# Side-chain replacements in a minibinder against RecX

The starting design is a 64-residue minibinder whose three helices and acidic loop lie against an arginine-rich surface of the regulatory protein RecX from Nitrincola.

Target sequence: MKTPLDAAALKNRVIGLLARREYSRLELIQRLRQQAASVSILNNVLDALEQDGYLSDQRCAESFIRQRLGQYWGPKRIRYELQQKGIPASLINRLLEEADPDWDALALNLATKRFDLSGRADLKEQAKRLRYLVNYGFSYDQAQRALKTDLM

Starting binder sequence: MSLAEVKSPYDALLLIREEFFGGDYDSDDDEDEEEEDEEVEKAMQSPEFKEYFELGQKLAALRQ

Here is the predicted structure of the unmutated complex.
């Protein structure tokens, strides 16, 4: 059986992970809880790393938002994934407000990259395109506006 | 970022990230935890990684 990780080993492991990318606190708990000597020790290590500036839910969320906006994700999908990372709703709301994305422009850009919008689409194709944009996290209204605006 | 620009534990972390992992990470790559663990463990054997890691720890102690 492998020896559980003590505080020093957990600290080194977490800093190694954070050196590769930002993590949320919840992601690190989920990743390491079964390897840690106790959940209490893991939480104490994470508290210290947060106090020292190594760990930040805000930086994790900011990095995620930046990357996913560059991939044309819509607001519903971004919020859902940040919630799964344990980021508080108030922080998600503030960070998305600060980024102030043009959701209609993002939906349009996604549609133009994925579909040939130069011709008239039948109802089956229109439904496919709408579903695709909604699966990327845009509201039905945002998706409909993007597909209607491009036809003009 | 250069070593001379490292002023915080987080700056040391960013220097490591840039030197060993190519900067910002695409979260789509996070799905393979075992492969990530191996990549991190290999990087941690480097003398340069250890140097930057220790610098970050010294800076953390000074900020107390």
């Amino acid at each position: 059986m492998k020896t559980p990780l003590d505080a020093a080993a957990l600290k080194n492991r977490v800093i190694g992970l954070l050196a590769r990318r930002e993590y949320s606190r919840l992601e690190l708990i989920q990743r390491l809880r079964q390897q840690a000597a106790s959940v209490s020790i893991l939480n104490n290590v994470l508290d210290a790393l947060e106090q020292d500036g190594y760990l930040s839910d805000q930086r994790c969320a900011e990095s995620f938002i930046r990357q996913r906006l560059g991939q044309y994700w819509g607001p519903k999908r971004i919020r859902y994934e940040l919630q799964q990372k344990g980021i508080p709703a108030s922080l998600i709301n503030r960070l998305l407000e600060e980024a102030d994305p043009d959701w209609d422009a993002l939906a349009l850009n996604l549609a133009t990259k994925r579909f040939d919008l130069s011709g008239r689409a039948d109802l089956k194709e229109q439904a496919k395109r709408l579903r695709y944009l909604v699966n990327y996290g845009f509201s039905y209204d945002q998706a409909q506006r993007a597909l209607k605006t491009d036809l003009m | 970022m250069s070593l001379a620009e490292v002023k915080s534990p987080y700056d040391a972390l960013l220097l490591i990230r840039e030197e060993f992992f190519g900067g910002d990470y695409d979260s789509d790559d996070d799905e393979d935890e075992e492969e990530e663990d191996e990549e991190v463990e290999k990087a941690m054997q480097s003398p340069e990684f250890k140097e930057y890691f220790e610098l970050g720890q010294k800076l953390a102690a000074l900020r107390q």

In the binder's first helix, Leu13, Ile16, Arg17 and Phe21 gather around target Ala19. The following loop runs past target Gln67 and Arg68. The second helix presents carboxylates to target Arg13, Arg20 and Arg31, and the third reaches target Ile15, Asp52 and Tyr54.

All structures and changes in binding described here come from computation, not experiment. Each trial alters the best design so far, called the template, and is compared with it.

## Trial 1: Y10H, D24E, S27M

What happens when Y10H in the first helix accompanies D24E and S27M in the loop?

Predicted binding is reduced, and the template stays. His10 keeps the tyrosine's hydrogen bond to target Glu22 and adds one to Arg59. Glu24 finds target Ser63 and Arg66, while Met27 spreads over a target patch including Cys60 and Phe64. However, binder Tyr25 leaves target Arg21, and binder Gln57 loses side-chain hydrogen bonds to target Lys11 and Tyr54. These losses may outweigh the local gains.

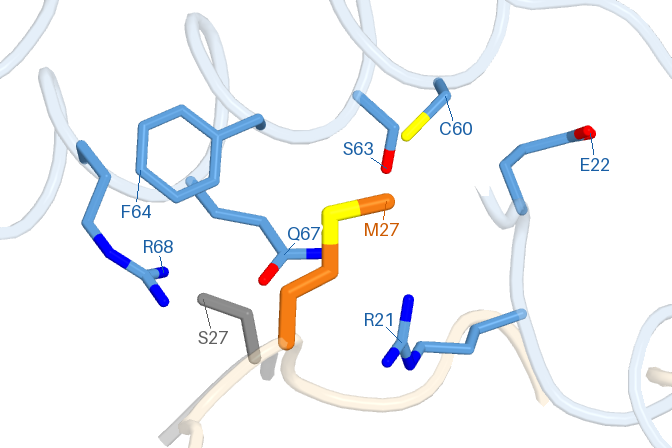
S27M is shown near target Arg21, Cys60, Phe64 and Gln67, with the old side chain gray, the new one orange and target residues blue. Only one of the repeated predictions is pictured each time, with dashes for its possible hydrogen bonds; the text goes by what most predictions agree on, which may be fewer bonds.

## Trial 2: Y10R, E33Q, Q64E

How does the design fare with Y10R, the second-helix replacement E33Q and Q64E at the tail?

Predicted affinity falls sharply, so none is kept. Arg10 lacks the tyrosine's hydrogen bond to target Glu22 and brings a positive charge close to target Arg59, making repulsion a plausible cause. Gln33 preserves the contacts with target Arg31, and Glu64 gives up only a marginal touch on target Asp52.

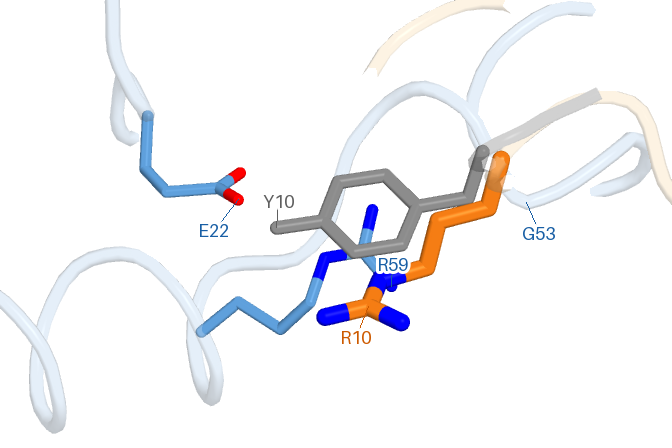
Binder replacement Y10R appears beside target Glu22, Gly53 and Arg59.

## Trial 3: Y10I, E33D, A60K

What follows from combining Y10I and E33D with A60K in the third helix?

The set is predicted to weaken binding greatly and is dropped. Asp33 and Lys60 gain salt bridges to target Arg31 and Asp52, respectively. Ile10 still leans on target Arg59, but its hydrocarbon side chain cannot hydrogen-bond to Glu22. Binder Ile16 also loses target Ala19, and binder Gly56 loses its backbone bond to target Tyr54. The extra charge pairs apparently cannot compensate.

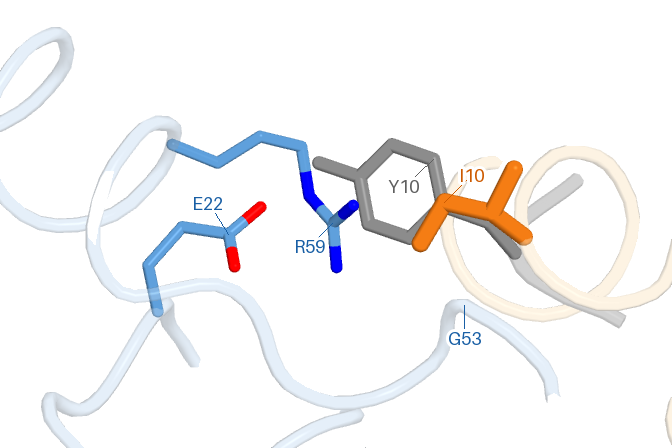
Y10I is drawn with target Glu22, Gly53 and Arg59.

## Trial 4: P9L, E33Q

What does P9L, in the first helix, do alongside E33Q?

Predicted binding is greatly reduced, and the template stands. Pro9 originally rests against target Tyr54 and Glu33 against target Arg31, but the variant cannot be placed reliably, leaving its contacts unknown. Since Gln33 keeps its contacts in trial 2, suspicion leans toward exchanging the compact proline ring for a longer side chain, though neither replacement is tested alone.

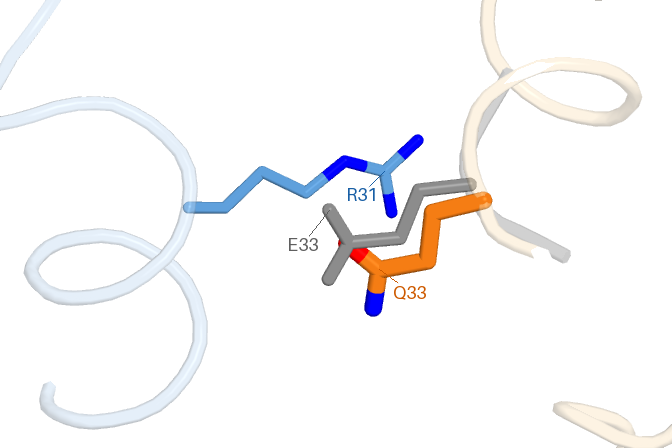
E33Q is shown near target Arg31, with the variant overlaid on the template's pose.

## Trial 5: P9I, D28Q, F53W

How do P9I, the loop replacement D28Q and the third-helix replacement F53W work together?

Predicted affinity falls steeply, and all are discarded. No dependable arrangement of the complex emerges, so only the old contacts offer clues. Ile9 puts a branched group where proline meets target Tyr54, Gln28 removes the charge paired with target Arg68, and Trp53 enlarges a ring lying against target Asn12 and Ile15. Any of these could contribute.

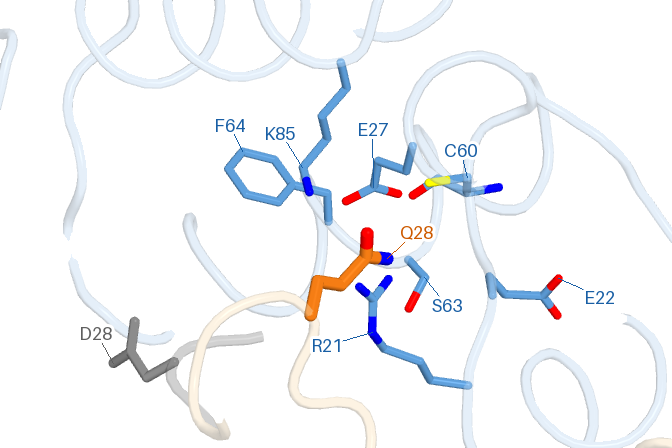
D28Q, superimposed on the template's pose, appears with target Arg21, Cys60, Phe64 and Lys85.

## Trial 6: Q45K, R63Q, Q64H

What is the effect of Q45K in the second helix with R63Q and Q64H at the binder's end?

Predicted binding is improved, and this variant becomes the template. The contacts do not explain why. Binder position 45 has no stable partner before or after, position 63 still only grazes target Asp52, and position 64 loses its faint contact with that aspartate.

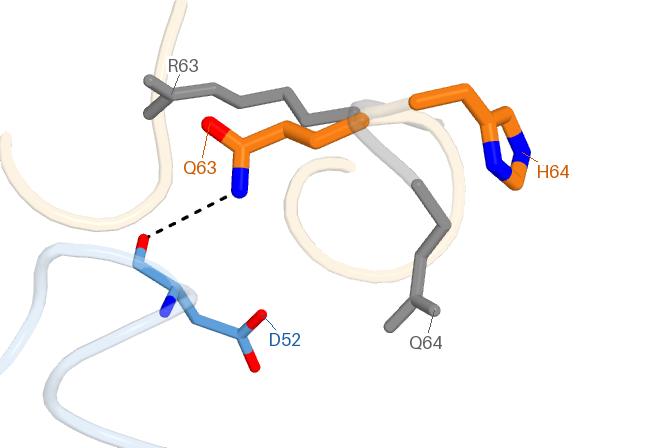
Q64H and R63Q are shown with target Asp52.

## Trial 7: L13R, R17N

How does the design respond to L13R and R17N, a turn apart in the first helix?

The pair is predicted to weaken binding severely and is not retained. In the template, Leu13 nestles against target Leu18, Ala19 and Tyr54. Binder Arg17 hydrogen-bonds to the target backbone at Leu18 and Ala19 and pairs with Glu22. The variant's placement is uncertain, but a charge probably suits the leucine's nonpolar site poorly, and asparagine lacks arginine's reach and charge.

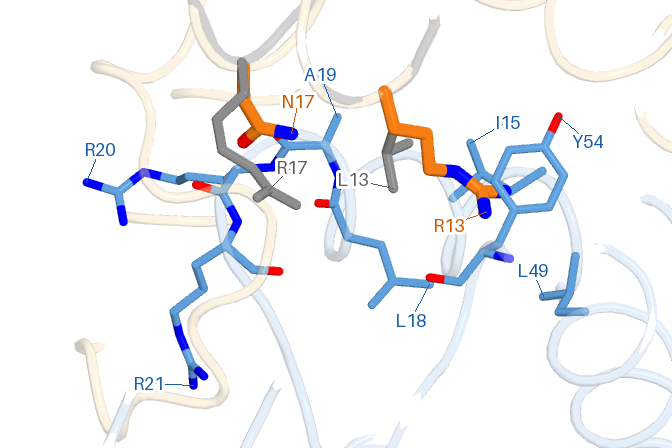
L13R and R17N are laid onto the template's pose beside target Leu18, Ala19, Arg20 and Tyr54.

## Trial 8: D28F, E31I

What happens when D28F and E31I exchange two loop carboxylates for hydrophobic groups?

Predicted affinity rises, and both replacements enter the template. Asp28's salt bridge to target Arg68 disappears, but Phe28 settles among target Arg21, Cys60, Ser63, Phe64, Gln67 and Lys85, while its backbone bonds to Gln67 and Arg68. Binder Asp24 also gains hydrogen bonds to target Ser63 and Gln67.

Ile31 merely brushes target Arg20, where glutamate has no lasting contact. The phenylalanine therefore seems the likelier contributor, shielding nonpolar surface from water and perhaps anchoring the loop, although its effect is not isolated.

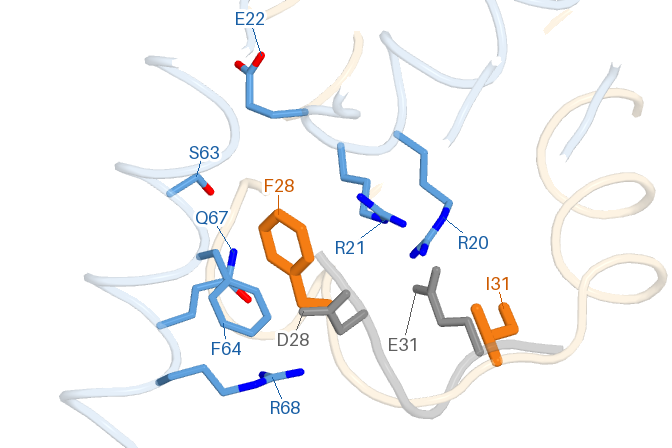
D28F and E31I appear with target Arg20, Arg21, Phe64, Gln67 and Arg68.

## Trial 9: Y10H, D24G, Y25K

How does Y10H fare with the loop replacements D24G and Y25K?

Together they are predicted to strengthen binding, and all are carried forward. His10 hydrogen-bonds to both target Glu22 and Arg59, whereas tyrosine bonds only to Glu22. An imidazole can donate and accept at once, which may suit this oppositely charged pair. Gly24 sheds the aspartate's side-chain contacts but keeps a backbone bond to target Gln67, possibly letting the loop relax. Lys25, like the tyrosine before it, hardly meets that glutamine.

His10 makes the same bonds in trial 1, where predicted affinity falls, so they alone do not decide the outcome.

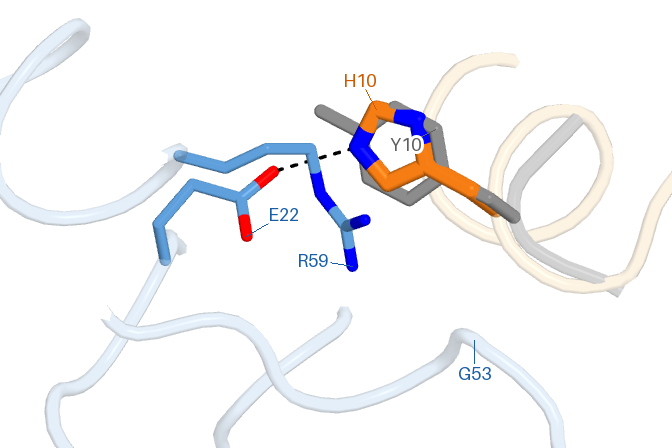
Y10H is shown among target Glu22, Gly53 and Arg59.

## Trial 10: R17M, F21Y, E36N

What comes of R17M and F21Y in the first helix, plus E36N in the second?

Predicted binding is much reduced, leaving the template as it is. The variant has no trustworthy placement. Methionine cannot reproduce Arg17's polar bonds, and neutral asparagine cannot form Glu36's salt bridges to target Arg20 and Arg31. Tyr21 adds a hydroxyl to a ring that lies on target Ala19 and Arg20. Losing charged anchors on two helices is a reasonable explanation.

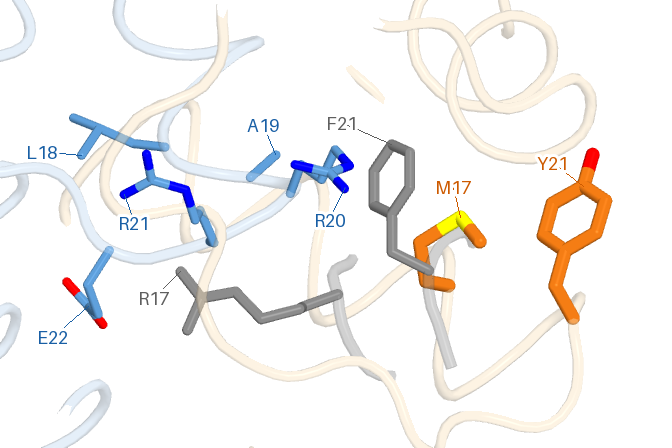
R17M and F21Y, overlaid on the template's pose, are drawn with target Leu18 through Glu22.

## Trial 11: F28L, E33K, Q57Y

Where do F28L, E33K and the third-helix replacement Q57Y take the design?

Predicted affinity falls a long way, and the set is rejected. Of the phenylalanine's broad target patch, Leu28 retains only Gln67, and neighboring loop contacts slip. Lys33 still touches target Arg31 but forfeits the salt bridge that Glu33 makes in this template. Tyr57 rests on target Lys11 without glutamine's side-chain hydrogen bonds to Lys11 and Tyr54. The cost may be shared across all three sites.

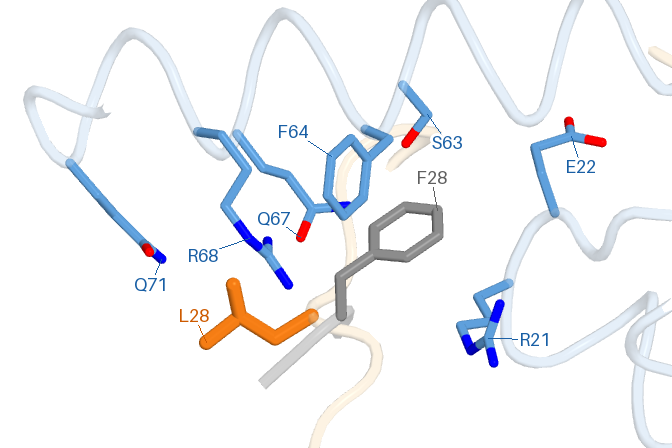
F28L is shown with target Arg21, Ser63, Phe64 and Gln67.

## Trial 12: L13I, F28G

What results from L13I in the first helix and F28G in the loop?

Predicted binding is reduced, so neither is adopted. Ile13, branching closer to the backbone, keeps target Ala19 and Tyr54 but misses Leu18. Gly28 only skims target Arg21 and Gln67, and binder Gly24, Asp26 and Ser27 lose their backbone bonds to that glutamine. This suggests that the aromatic ring helps position the surrounding loop.

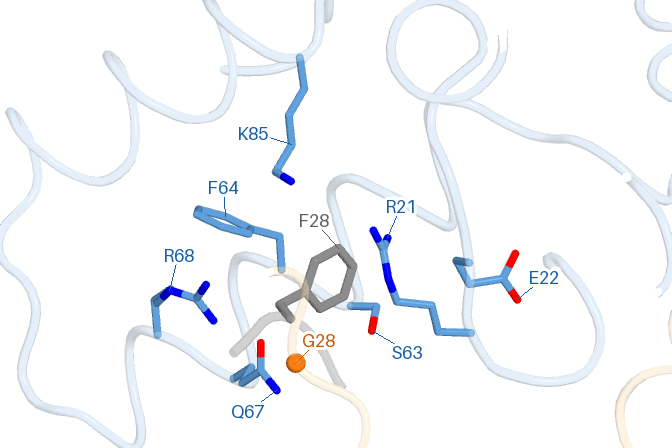
F28G appears beside target Arg21, Phe64, Gln67 and Lys85.

## Trial 13: R17D, E33W, Q63E

What happens with one replacement in each helix: R17D, E33W and Q63E?

A large fall in predicted affinity leaves the template in place. The new contacts cannot be read with confidence. Asp17 would put a negative charge where arginine pairs with target Glu22, and Trp33 cannot form a salt bridge to target Arg31. Glu63 cannot donate the hydrogen bond that Gln63 now gives the backbone of target Asp52. Every trial replacing Arg17 fares similarly, though always with other changes present.

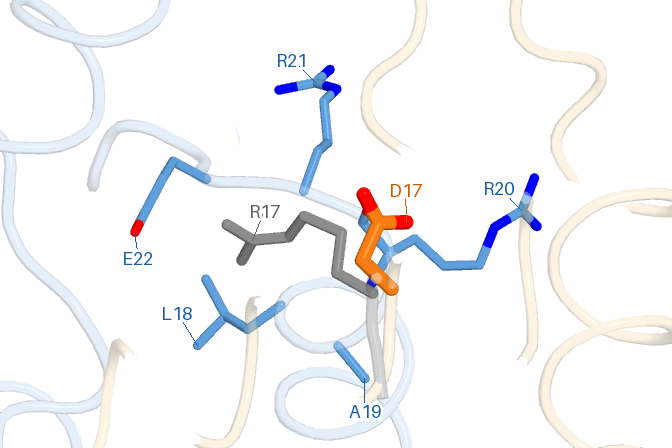
R17D is superimposed on the template's pose near target Leu18 through Glu22.

## Trial 14: L13A, D26A, H64Q

How do two alanine replacements, L13A and D26A, combine with the reversion H64Q?

They are predicted to weaken binding and are set aside. Ala13 scarcely reaches target Leu18 and Ala19 and loses Tyr54, probably leaving the leucine's space underfilled. Ala26 keeps its backbone bond to target Gln67 but loses the aspartate's bond to Gln71. Gln64 hydrogen-bonds to target Asp52, as His64 does in the current template, so the tail seems a less likely cause.

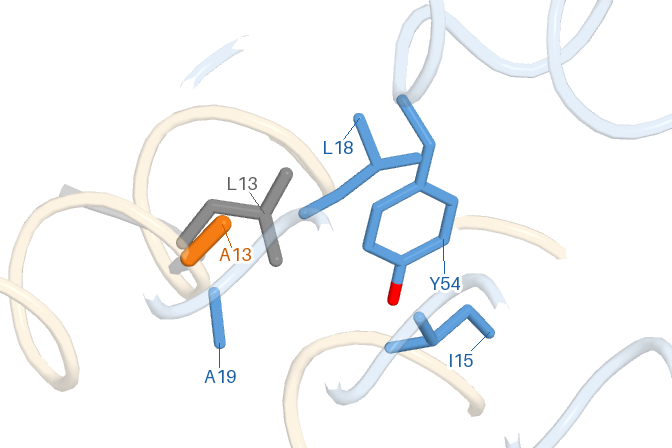
L13A is drawn with target Ile15, Leu18, Ala19 and Tyr54.

## Trial 15: F21W, D29T

What do F21W in the first helix and D29T in the loop bring?

Predicted affinity falls, and the template is retained. Trp21 covers the same target residues as phenylalanine, Ala19 and Arg20. Thr29 loses the aspartate's salt bridge to target Arg68 and hydrogen bond to Gln71. Binder Asp26 takes up the arginine, but Phe28 loses its backbone bond to target Gln67, suggesting a less well seated loop.

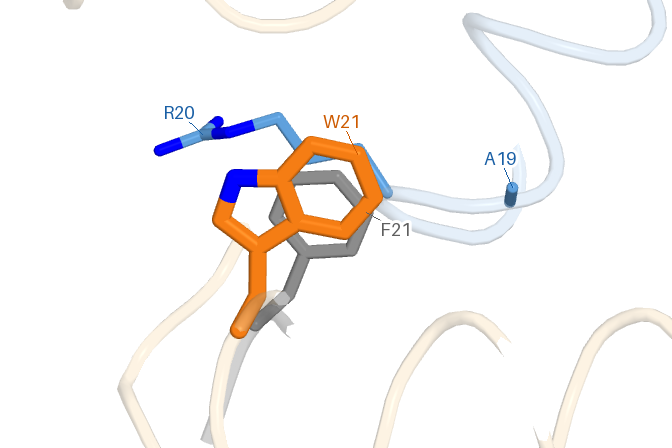
F21W is shown against target Ala19 and Arg20.

## Trial 16: P9Y, S27E, E36W

How does the design take the larger side chains of P9Y, S27E and E36W?

Predicted binding is sharply reduced, and none is kept. With no reliable model of this complex, the reasons remain tentative. Tyr9 may crowd target Tyr54, and Glu27 may disturb the serine's fit against target Arg21 and Gln67. Trp36 removes a carboxylate that links target Arg20, Arg31 and Tyr23.

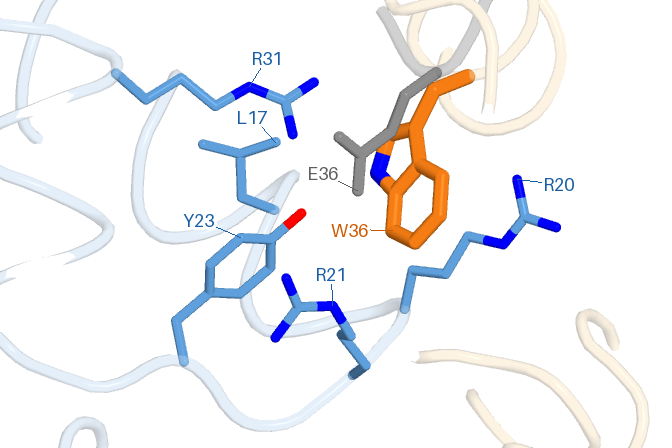
E36W, laid onto the template's pose, appears with target Leu17, Arg20, Tyr23 and Arg31.

## The resulting design and what RecX favors

The best design comes from trial 9 and carries Y10H, D24G, Y25K, D28F, E31I, Q45K, R63Q and Q64H. Its predicted binding is greatly improved over the start, and its interface is modelled with confidence.

Final binder sequence: MSLAEVKSPHDALLLIREEFFGGGKDSFDDIDEEEEDEEVEKAMKSPEFKEYFELGQKLAALQH

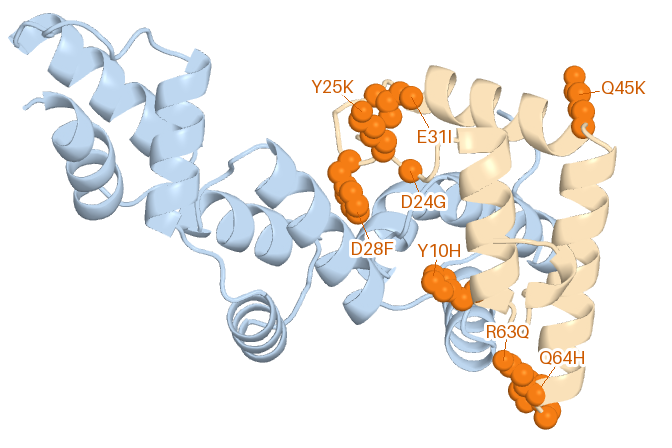
The whole final complex shows the target in pale blue and the binder in pale orange, with side chains that differ from the start as orange spheres.

Because replacements come in groups, preferences at single positions are inferences. The predictions favor a nonpolar cluster around target Ala19, built from binder Leu13, Ile16, Phe21 and Phe49, with compact Pro9 against target Tyr54. They favor Arg17 for bonding to the target backbone and Glu22, and histidine or tyrosine at binder position 10 beside target Glu22 and Arg59.

In the loop, they favor an aromatic ring at position 28 against the target's Phe64 patch, supported by backbone bonds to target Gln67. Carboxylates suit binder positions 29, 33, 36, 37 and 39, which face target arginines.

The predictions argue against replacing binder Arg17 or Glu36, enlarging Pro9, shrinking or charging Leu13, trimming Phe28, or placing a positive charge beside target Arg59. They also caution against trading established packing and hydrogen bonds for extra salt bridges.